The surface this binder covers on thermostable hemolysin from Sphingomonadaceae is built from several helices and the loops beside them. It combines exposed nonpolar side chains with a scattering of arginines. The binder is a helical miniprotein of 69 residues.

Target sequence: MKTDVREFVSHRFDEAHSATPYLDYPHWNTVSNGRAQPAAALGYREAAAGPLFLEAYLSRPIEGVVSEAFGRDVARSSIVEIGCLASLPSAALVKLWSQTATALASSHQIVVATLTRPLRSMFARLALPVVELADAKRELVHDPDAWGSYYDMDPVVCAGDIAAGIAALARFTDRAVRS

Starting binder: MTDEEIEKLSKKDRDELIEFLKKNPGDIKEIYDYAKKKIEERGGSEEEFEKLFDFYVVVLMADTGLDKQ

Folding the sequences together gives this model.
Amino acid sequence: MKTDVREFVSHRFDEAHSATPYLDYPHWNTVSNGRAQPAAALGYREAAAGPLFLEAYLSRPIEGVVSEAFGRDVARSSIVEIGCLASLPSAALVKLWSQTATALASSHQIVVATLTRPLRSMFARLALPVVELADAKRELVHDPDAWGSYYDMDPVVCAGDIAAGIAALARFTDRAVRS
Amino acid sequence: MTDEEIEKLSKKDRDELIEFLKKNPGDIKEIYDYAKKKIEERGGSEEEFEKLFDFYVVVLMADTGLDKQ
């Protein structure tokens, strides 16, 4: 692959929001088109490895917020943050979500992410179960000007059960892998 | 999905799927089953179904504003 995933994500965020987000996730997943160029990508980090970016929006550690929202004890080690989601208009987006959820399910239970209103609408249209945890307020991040118009998109910190997401995507899993 | 790839799809299939979406907002399973049924009824391939469903995802991204994010 000749195109850097970080370059793809940077370009999408600049184009969409005039934003220059930090691309400091230790792990990246991508889905490429038929020309081996990125068509969708995301970064993720494990909550057990350190603070999450989205914890800046919360008054408590993520495991407490998630445990309360799901009504059960959720260990911090079972939580993964997804961020820097970027996609061209294509089904590669759905394939990316299916592949990521499948890869994480063996070791984690809960995904957390800050989702804009278009993303939350898309999740609703695809019947992907998410729970809203907190507003992602612009004033709570270190360098809000780096995010351009991002906060005009009403981002919300959300959580989803990985197993439930896989069940909801079950009829797309084989198709996403084959394409 | 590129504009060129979209143009290769049957205009009839695209229009029928868009009309079905307008009448049945919400349940992704119903839309998936409808598209599969329409392609199967005319002897279409699984590849044709996959391309039509890819088009549907692009339409959803445009409808939600995600295509501009």
């Amino acid at each position: 692959m000749k195109t850097d995933v970080r370059e793809f994500v940077s370009h999408r965020f600049d184009e969409a929001h005039s934003a220059t987000p930090y691309l400091d996730y230790p792990h990246w997943n991508t889905v490429s088109n038929g020309r081996a160029q990125p068509a969708a990508a995301l970064g993720y980090r494990e909550a057990a490895a350190g603070p999450l970016f989205l914890e800046a929006y919360l008054s408590r550690p993520i495991e407490g917020v998630v445990s309360e929202a799901f009504g059960r004890d959720v260990a911090r080690s079972s939580i993964v943050e997804i961020g820097c989601l970027a996609s061209l208009p294509s089904a590669a987006l759905v394939k990316l979500w299916s592949q990521t959820a499948t890869a994480l399910a063996s070791s984690h239970q809960i995904v957390v992410a800050t989702l804009t209103r278009p993303l939350r609408s898309m999740f609703a249209r695809l019947a992907l179960p998410v729970v809203e945890l907190a507003d992602a307020k612009r004033e709570l991040v270190h360098d809000p000007d780096a995010w351009g118009s991002y906060y005009d998109m009403d981002p919300v910190v959300c959580a989803g059960d990985i197993a439930a997401g896989i069940a909801a995507l079950a009829r797309f899993t084989d198709r996403a892998v084959r394409s | 999905m590129t504009d060129e790839e979209i143009e290769k799809l049957s205009k009839k299939d695209r229009d029928e799927l868009i009309e079905f979406l307008k009448k049945n907002p919400g349940d992704i399973k119903e839309i998936y089953d409808y598209a599969k049924k329409k392609i199967e009824e005319r002897g279409g391939s699984e590849e044709e179904f996959e391309k039509l469903f890819d088009f549907y995802v692009v339409v959803l991204m445009a409808d939600t504003g995600l295509d501009k994010q």

At the outset, the binder's fourth helix lies across the target's P89, A91, V94 and M122, its third helix meets R171 and F172, and its tail reaches H17 and T116. Each step alters the current lead, the best design so far, and is judged against it. All structures and binding effects here are computed estimates that only experiment could confirm.

The first step is M61L, in the fourth helix, where methionine rests against the target's P89, L93 and M122. On this prediction, the mutation would weaken binding, and it is not kept. The variant has no reliable placement on the target. Leucine is also nonpolar, but its shorter, branched chain may fit where three residues meet less well than flexible methionine does.

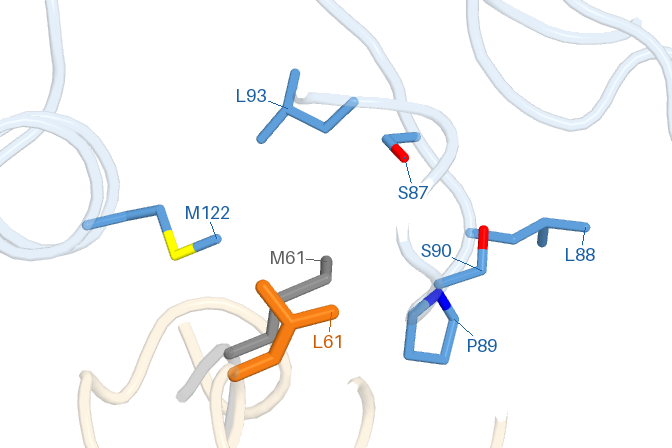
M61L near the target's P89, L93 and M122, with the old side chain gray, the new one orange and target residues blue. Throughout, dashed lines are the polar contacts of just the one model drawn; the description keeps to bonds found in a majority of the models.

G65W replaces a glycine at the start of the tail that only grazes the target's P118. The variant shows reduced predicted binding, and its position on the target is uncertain. Glycine permits backbone turns that other residues resist, so tryptophan may distort the tail or simply lack room.

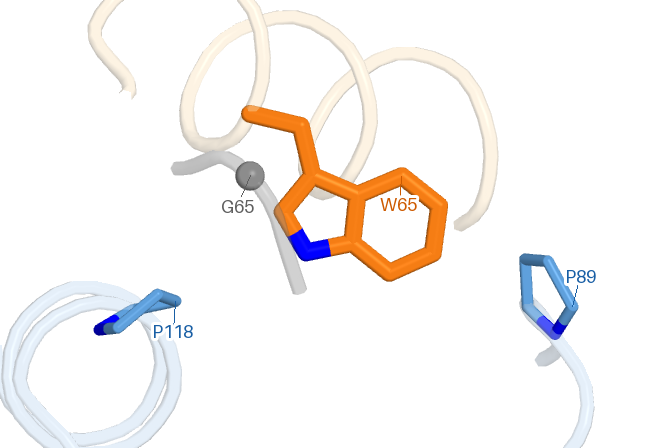
G65W with the target's P89 and P118.

The next step pairs F49I, at a fourth-helix site with no lasting target contact, with D67S, at a tail residue lying against the target's P89. Once both are introduced, the modelled interaction weakens. No dependable bound arrangement emerges, and the effects of the two mutations cannot be separated.

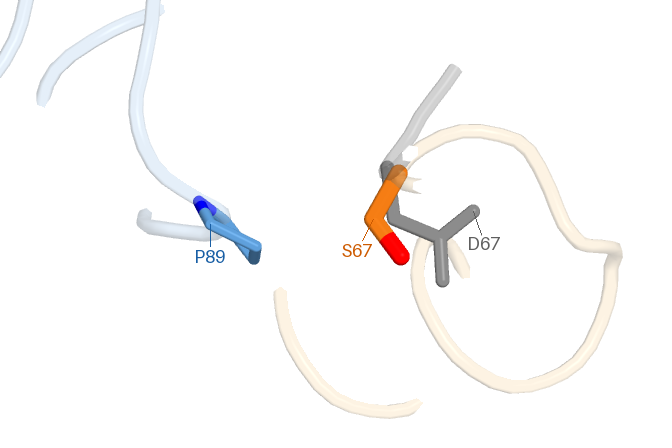
D67S, laid onto the earlier design's pose, beside the target's P89.

F53L changes a fourth-helix phenylalanine that leans on the target's F172. It makes predicted binding much stronger and becomes the current lead. Leucine touches both A91 and F172, suggesting that a compact side chain fits between them better than a ring. The contacts around it also change. Binder D33 forms a salt bridge with the target's R171, K36 hydrogen-bonds to that arginine's backbone, and the backbone of P25 bonds to R125, while binder I28 leaves L126 and F172.

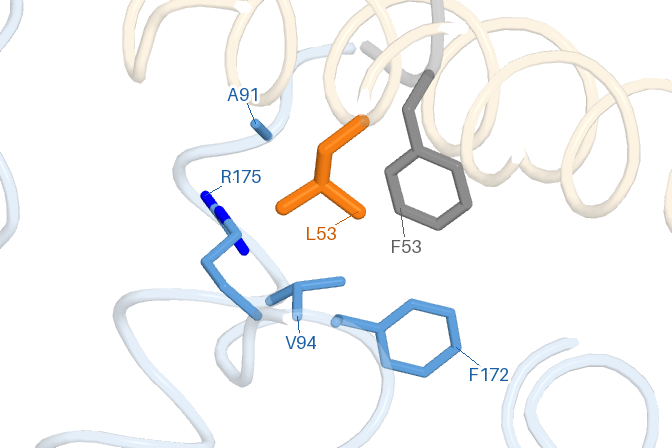
F53L among the target's A91, V94, F172 and R175.

E40F falls in the loop after the third helix, where glutamate brushes the target's R175 and A176. The resulting complex is likely much looser than with the current lead. Phenylalanine finds no stable partner, and the binder's D33 bridge and P25 hydrogen bond disappear. Removing an acid near a run of arginines may be costly when the ring has nowhere to settle.

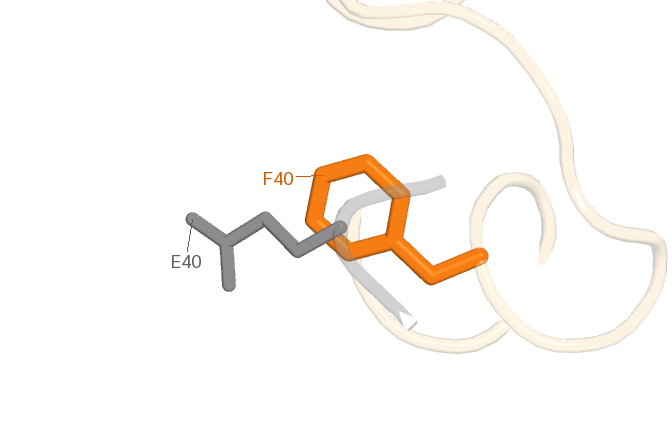
E40F, with the old binder laid onto the new pose and no target residue close enough to draw.

V58I enlarges a fourth-helix contact with the target's P89, while Q69H replaces the terminal glutamine, which touches A16 and H17 and hydrogen-bonds to R12 and T116. The variant's computed grip is far looser than before. It cannot be placed with confidence, so crowding at P89 and disturbed bonding at the tail both remain possible causes.

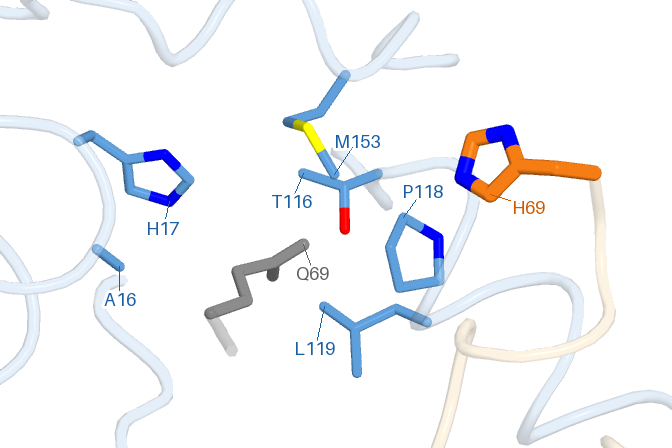
Q69H, laid onto the earlier design's pose, near the target's A16, H17 and T116.

K36D reverses the charge of the third-helix lysine that hydrogen-bonds to the backbone of the target's R171. On this prediction, binding would be stronger, and the mutation joins F53L in the current lead. Aspartate forms a salt bridge with R171, and binder K29 no longer holds a positive charge close to it. Binder R14 and I18 now reach the target's P89, and I39 meets F172, although the P25 hydrogen bond is lost. Better charge matching probably helps the binder settle into this arrangement.

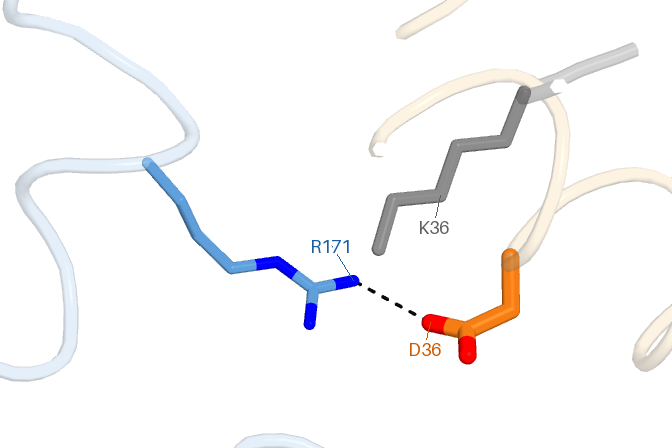
K36D beside the target's R171, with the old binder laid onto the new pose.

L53W and V57M enlarge two fourth-helix residues, the first touching the target's A91 and F172, the second S90, A91 and V94. The variant shows sharply reduced binding in the model. Tryptophan keeps only F172, methionine trades S90 for M122, and the binder shifts, losing its R14 and I18 contacts and the D36 bridge. The pair is probably too bulky, though neither mutation can be blamed alone.

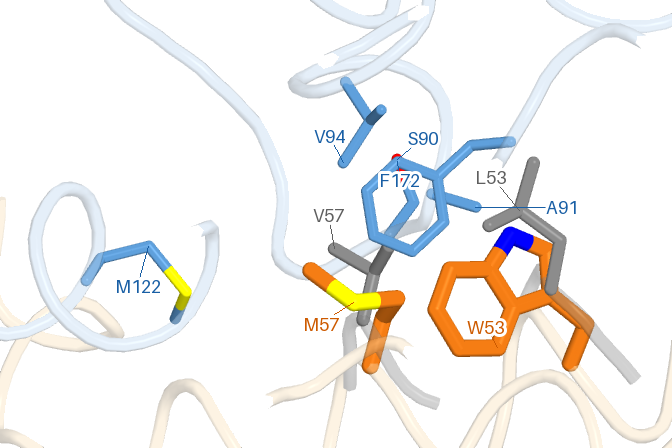
L53W and V57M with the target's S90, A91, V94, M122 and F172.

E40F is now tried on the lead carrying D36, where the glutamate has its own salt bridge to the target's R171. Once it is introduced, the predicted interaction weakens greatly. The ring again has no lasting contact, and the binder moves, losing the D36 bridge and the hold of R14 and I18 on the target's P89. A charge pair seems to have been given up with little in return.

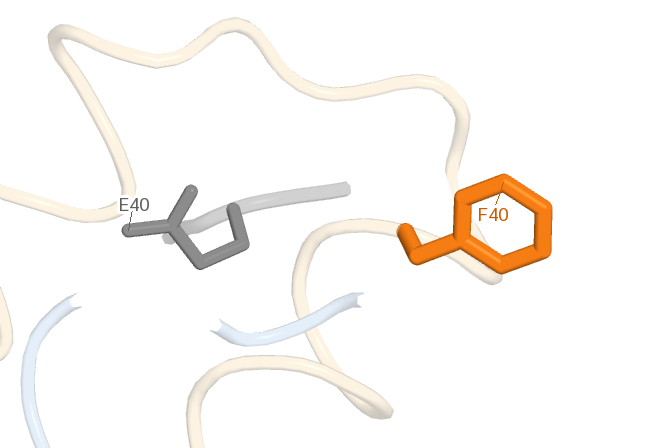
E40F, with the old binder laid onto the new pose and no target residue within drawing range.

E40Q neutralizes the same glutamate, and F49M replaces a ring that now rests on the target's F172 and R178. Together they make predicted binding weaker. Glutamine only skims R171, R178 and S179, and methionine only skims R175 and R178. Loss of the salt bridge, the aromatic contact or both could be responsible.

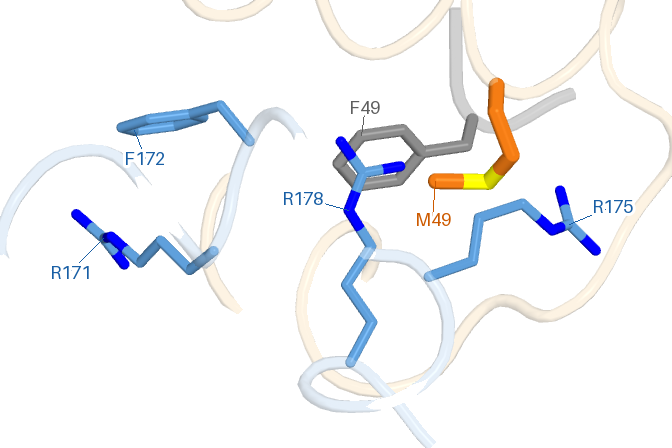
F49M near the target's R171, F172, R175 and R178.

D54Q alters a fourth-helix aspartate that sits against the target's A91 and hydrogen-bonds to its backbone. This complex is likely looser than with the current lead. Glutamine keeps that bond and adds one to S90, but the binder's R14 and I18 leave P89 and the D36 bridge breaks. The longer, neutral side chain may gain locally while unsettling the wider fit.

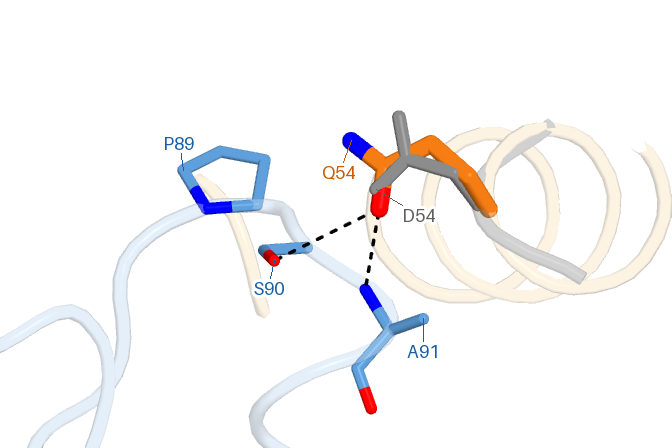
D54Q with the target's P89, S90 and A91.

R14H, in the second helix, replaces an arginine that hydrogen-bonds to the backbone of the target's P89 and touches S90. The variant's predicted grip is about as tight as before, and the lead keeps arginine. Histidine preserves both contacts, which suggests that a hydrogen-bond donor serves here without arginine's full length or charge.

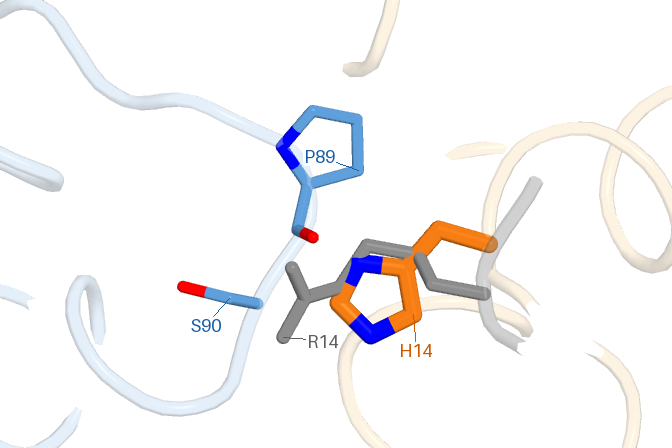
R14H beside the target's P89 and S90.

T64A trims the threonine at the end of the fourth helix, which lies against the target's S121. On this prediction, binding would be much weaker. Alanine touches P118 instead, and binder Q69 loses its contact with H17 and its hydrogen bond to T116. Threonine may help position the tail that follows it.

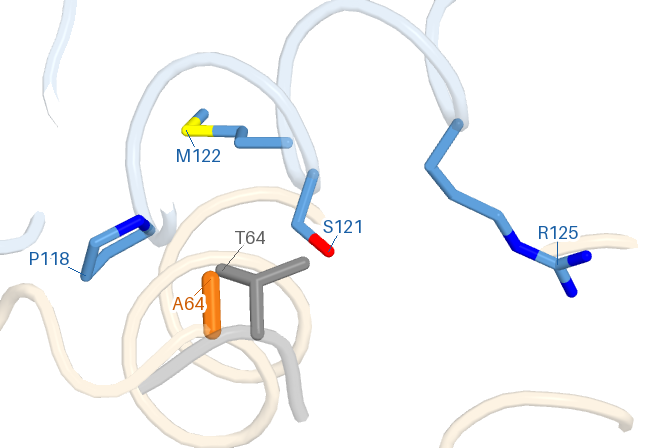
T64A among the target's P118, S121, M122 and R125.

G44Q changes a loop glycine with no regular target contact, and V57Q changes the valine seated on the target's S90, A91 and V94. The variant shows greatly reduced predicted binding. Q44 hardly reaches R175, and Q57 keeps the valine's neighbours, but binder M61 loses M122 and Q69 loses H17 and T116. A polar amide on a largely nonpolar patch is a plausible cause, as is loss of the flexible glycine.

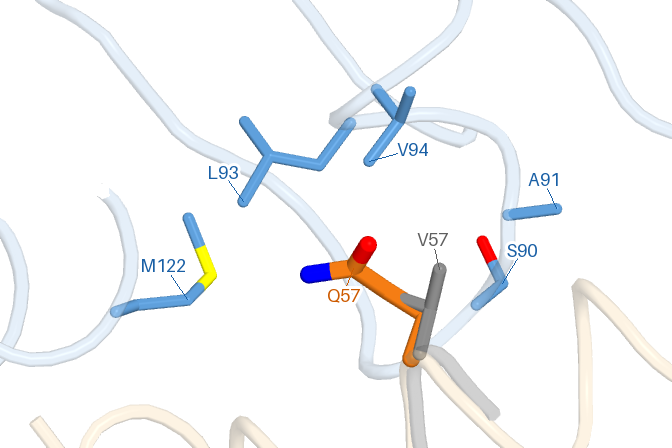
V57Q with the target's S90, A91, L93, V94 and M122.

R14K, at the arginine contacting the target's P89 and S90, is combined with E40F, at the glutamate paired with R171. With both introduced, the modelled interaction strengthens, and the variant becomes the current lead. Lysine keeps the bond to the P89 backbone but not the S90 contact. Phenylalanine now lies against R171 and F172, perhaps compensating for the lost salt bridges of both E40 and D36. Because E40F alone fared badly and R14K is untested alone, the gain belongs to the pair, and the contacts do not explain the ring's dependence on its partner.

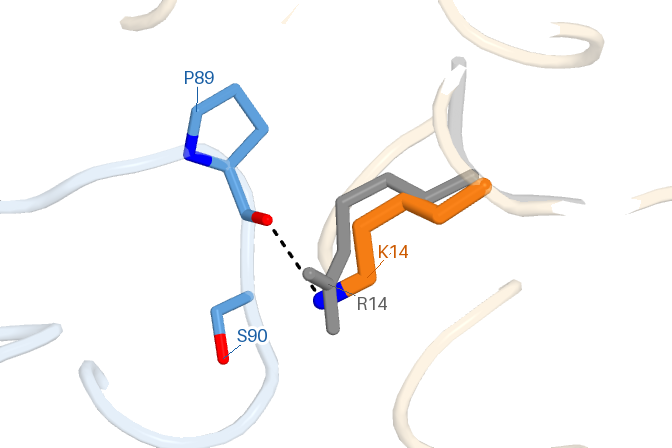
R14K beside the target's P89 and S90.

F40Y adds a hydroxyl to the ring lying on the target's R171 and F172. It makes predicted binding far weaker. Tyrosine meets S179 instead, binder F49 loses F172, and K14 and I18 come away from P89. The hydroxyl may be hard to accommodate in a site that even phenylalanine occupies only in one setting.

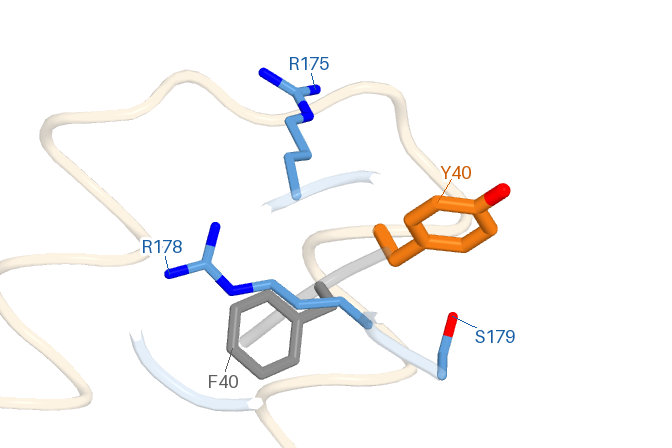
F40Y near the target's R175, R178 and S179, with the old binder laid onto the new pose.

L60V shortens a fourth-helix leucine touching the target's M122, R125 and L126, while K68F replaces a tail lysine that grazes A16. The complex is likely much looser than with the current lead, and its geometry is unresolved. Valine has less reach and suits helices less well, but the added ring could also be at fault.

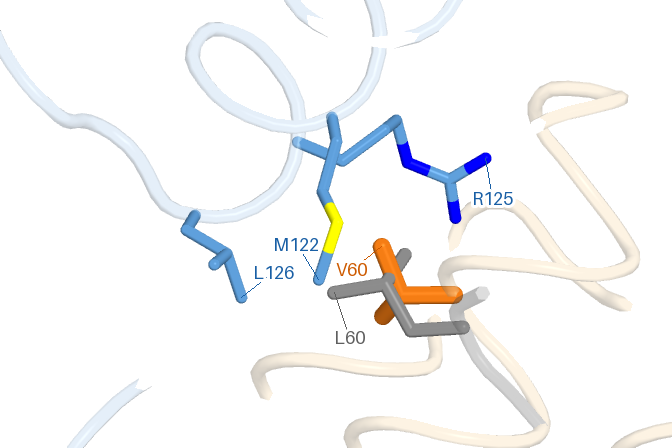
L60V with the target's M122, R125 and L126.

Y32H changes a third-helix tyrosine in faint contact with the target's R125, and M61A cuts back the methionine on P89, L93 and M122. The variant's computed grip is far looser than before. Histidine gains a hydrogen bond to R125, but alanine scarcely reaches P89 or M122, and binder D54 and V57 both lose packing against A91. A gap at position 61 would fit the earlier M61L result, although this step does not isolate it.

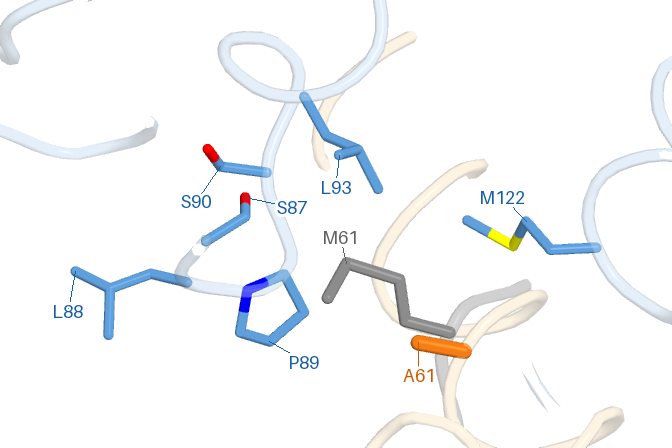
M61A near the target's P89, L93 and M122.

The best design overall carries R14K, K36D, E40F and F53L. It is predicted to bind far better than the starting binder, with a confidently modelled interface.

Final binder: MTDEEIEKLSKKDKDELIEFLKKNPGDIKEIYDYADKKIFERGGSEEEFEKLLDFYVVVLMADTGLDKQ

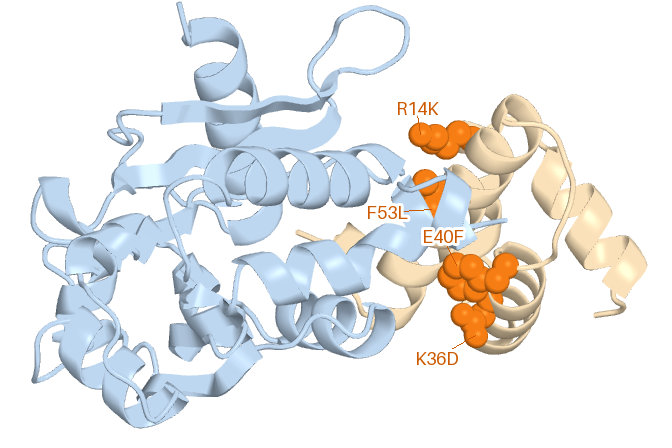
The final complex, with the target pale blue, the binder pale orange and side chains that differ from the start as orange spheres.

The predictions favor a closely fitted nonpolar face on the binder's fourth helix. That means leucine at 53 between the target's A91 and F172, and methionine at 61 against P89, L93 and M122, with V57, V58 and L60 retained alongside. Binder I39, F49 and Y56 gather around F172, joined by phenylalanine at 40, which is favored only together with K14.

Around this core, the models pair acids with the target's positive charges: E46 with R175 and R178, E50 with K95, and D63 with R125. Aspartate is preferred to lysine at 36, although its bridge is absent from the final complex. A hydrogen-bond donor at 14 and the short D54 engage the target backbone at P89 and A91, while G65 and T64 appear to guide the tail so that Q69 reaches T116.

The predictions discourage added bulk at 53 and 57 together, a shorter side chain at 61, tyrosine at 40, alanine at 64 and tryptophan at 65. They also give little reward for a new hydrogen bond when established contacts elsewhere are lost.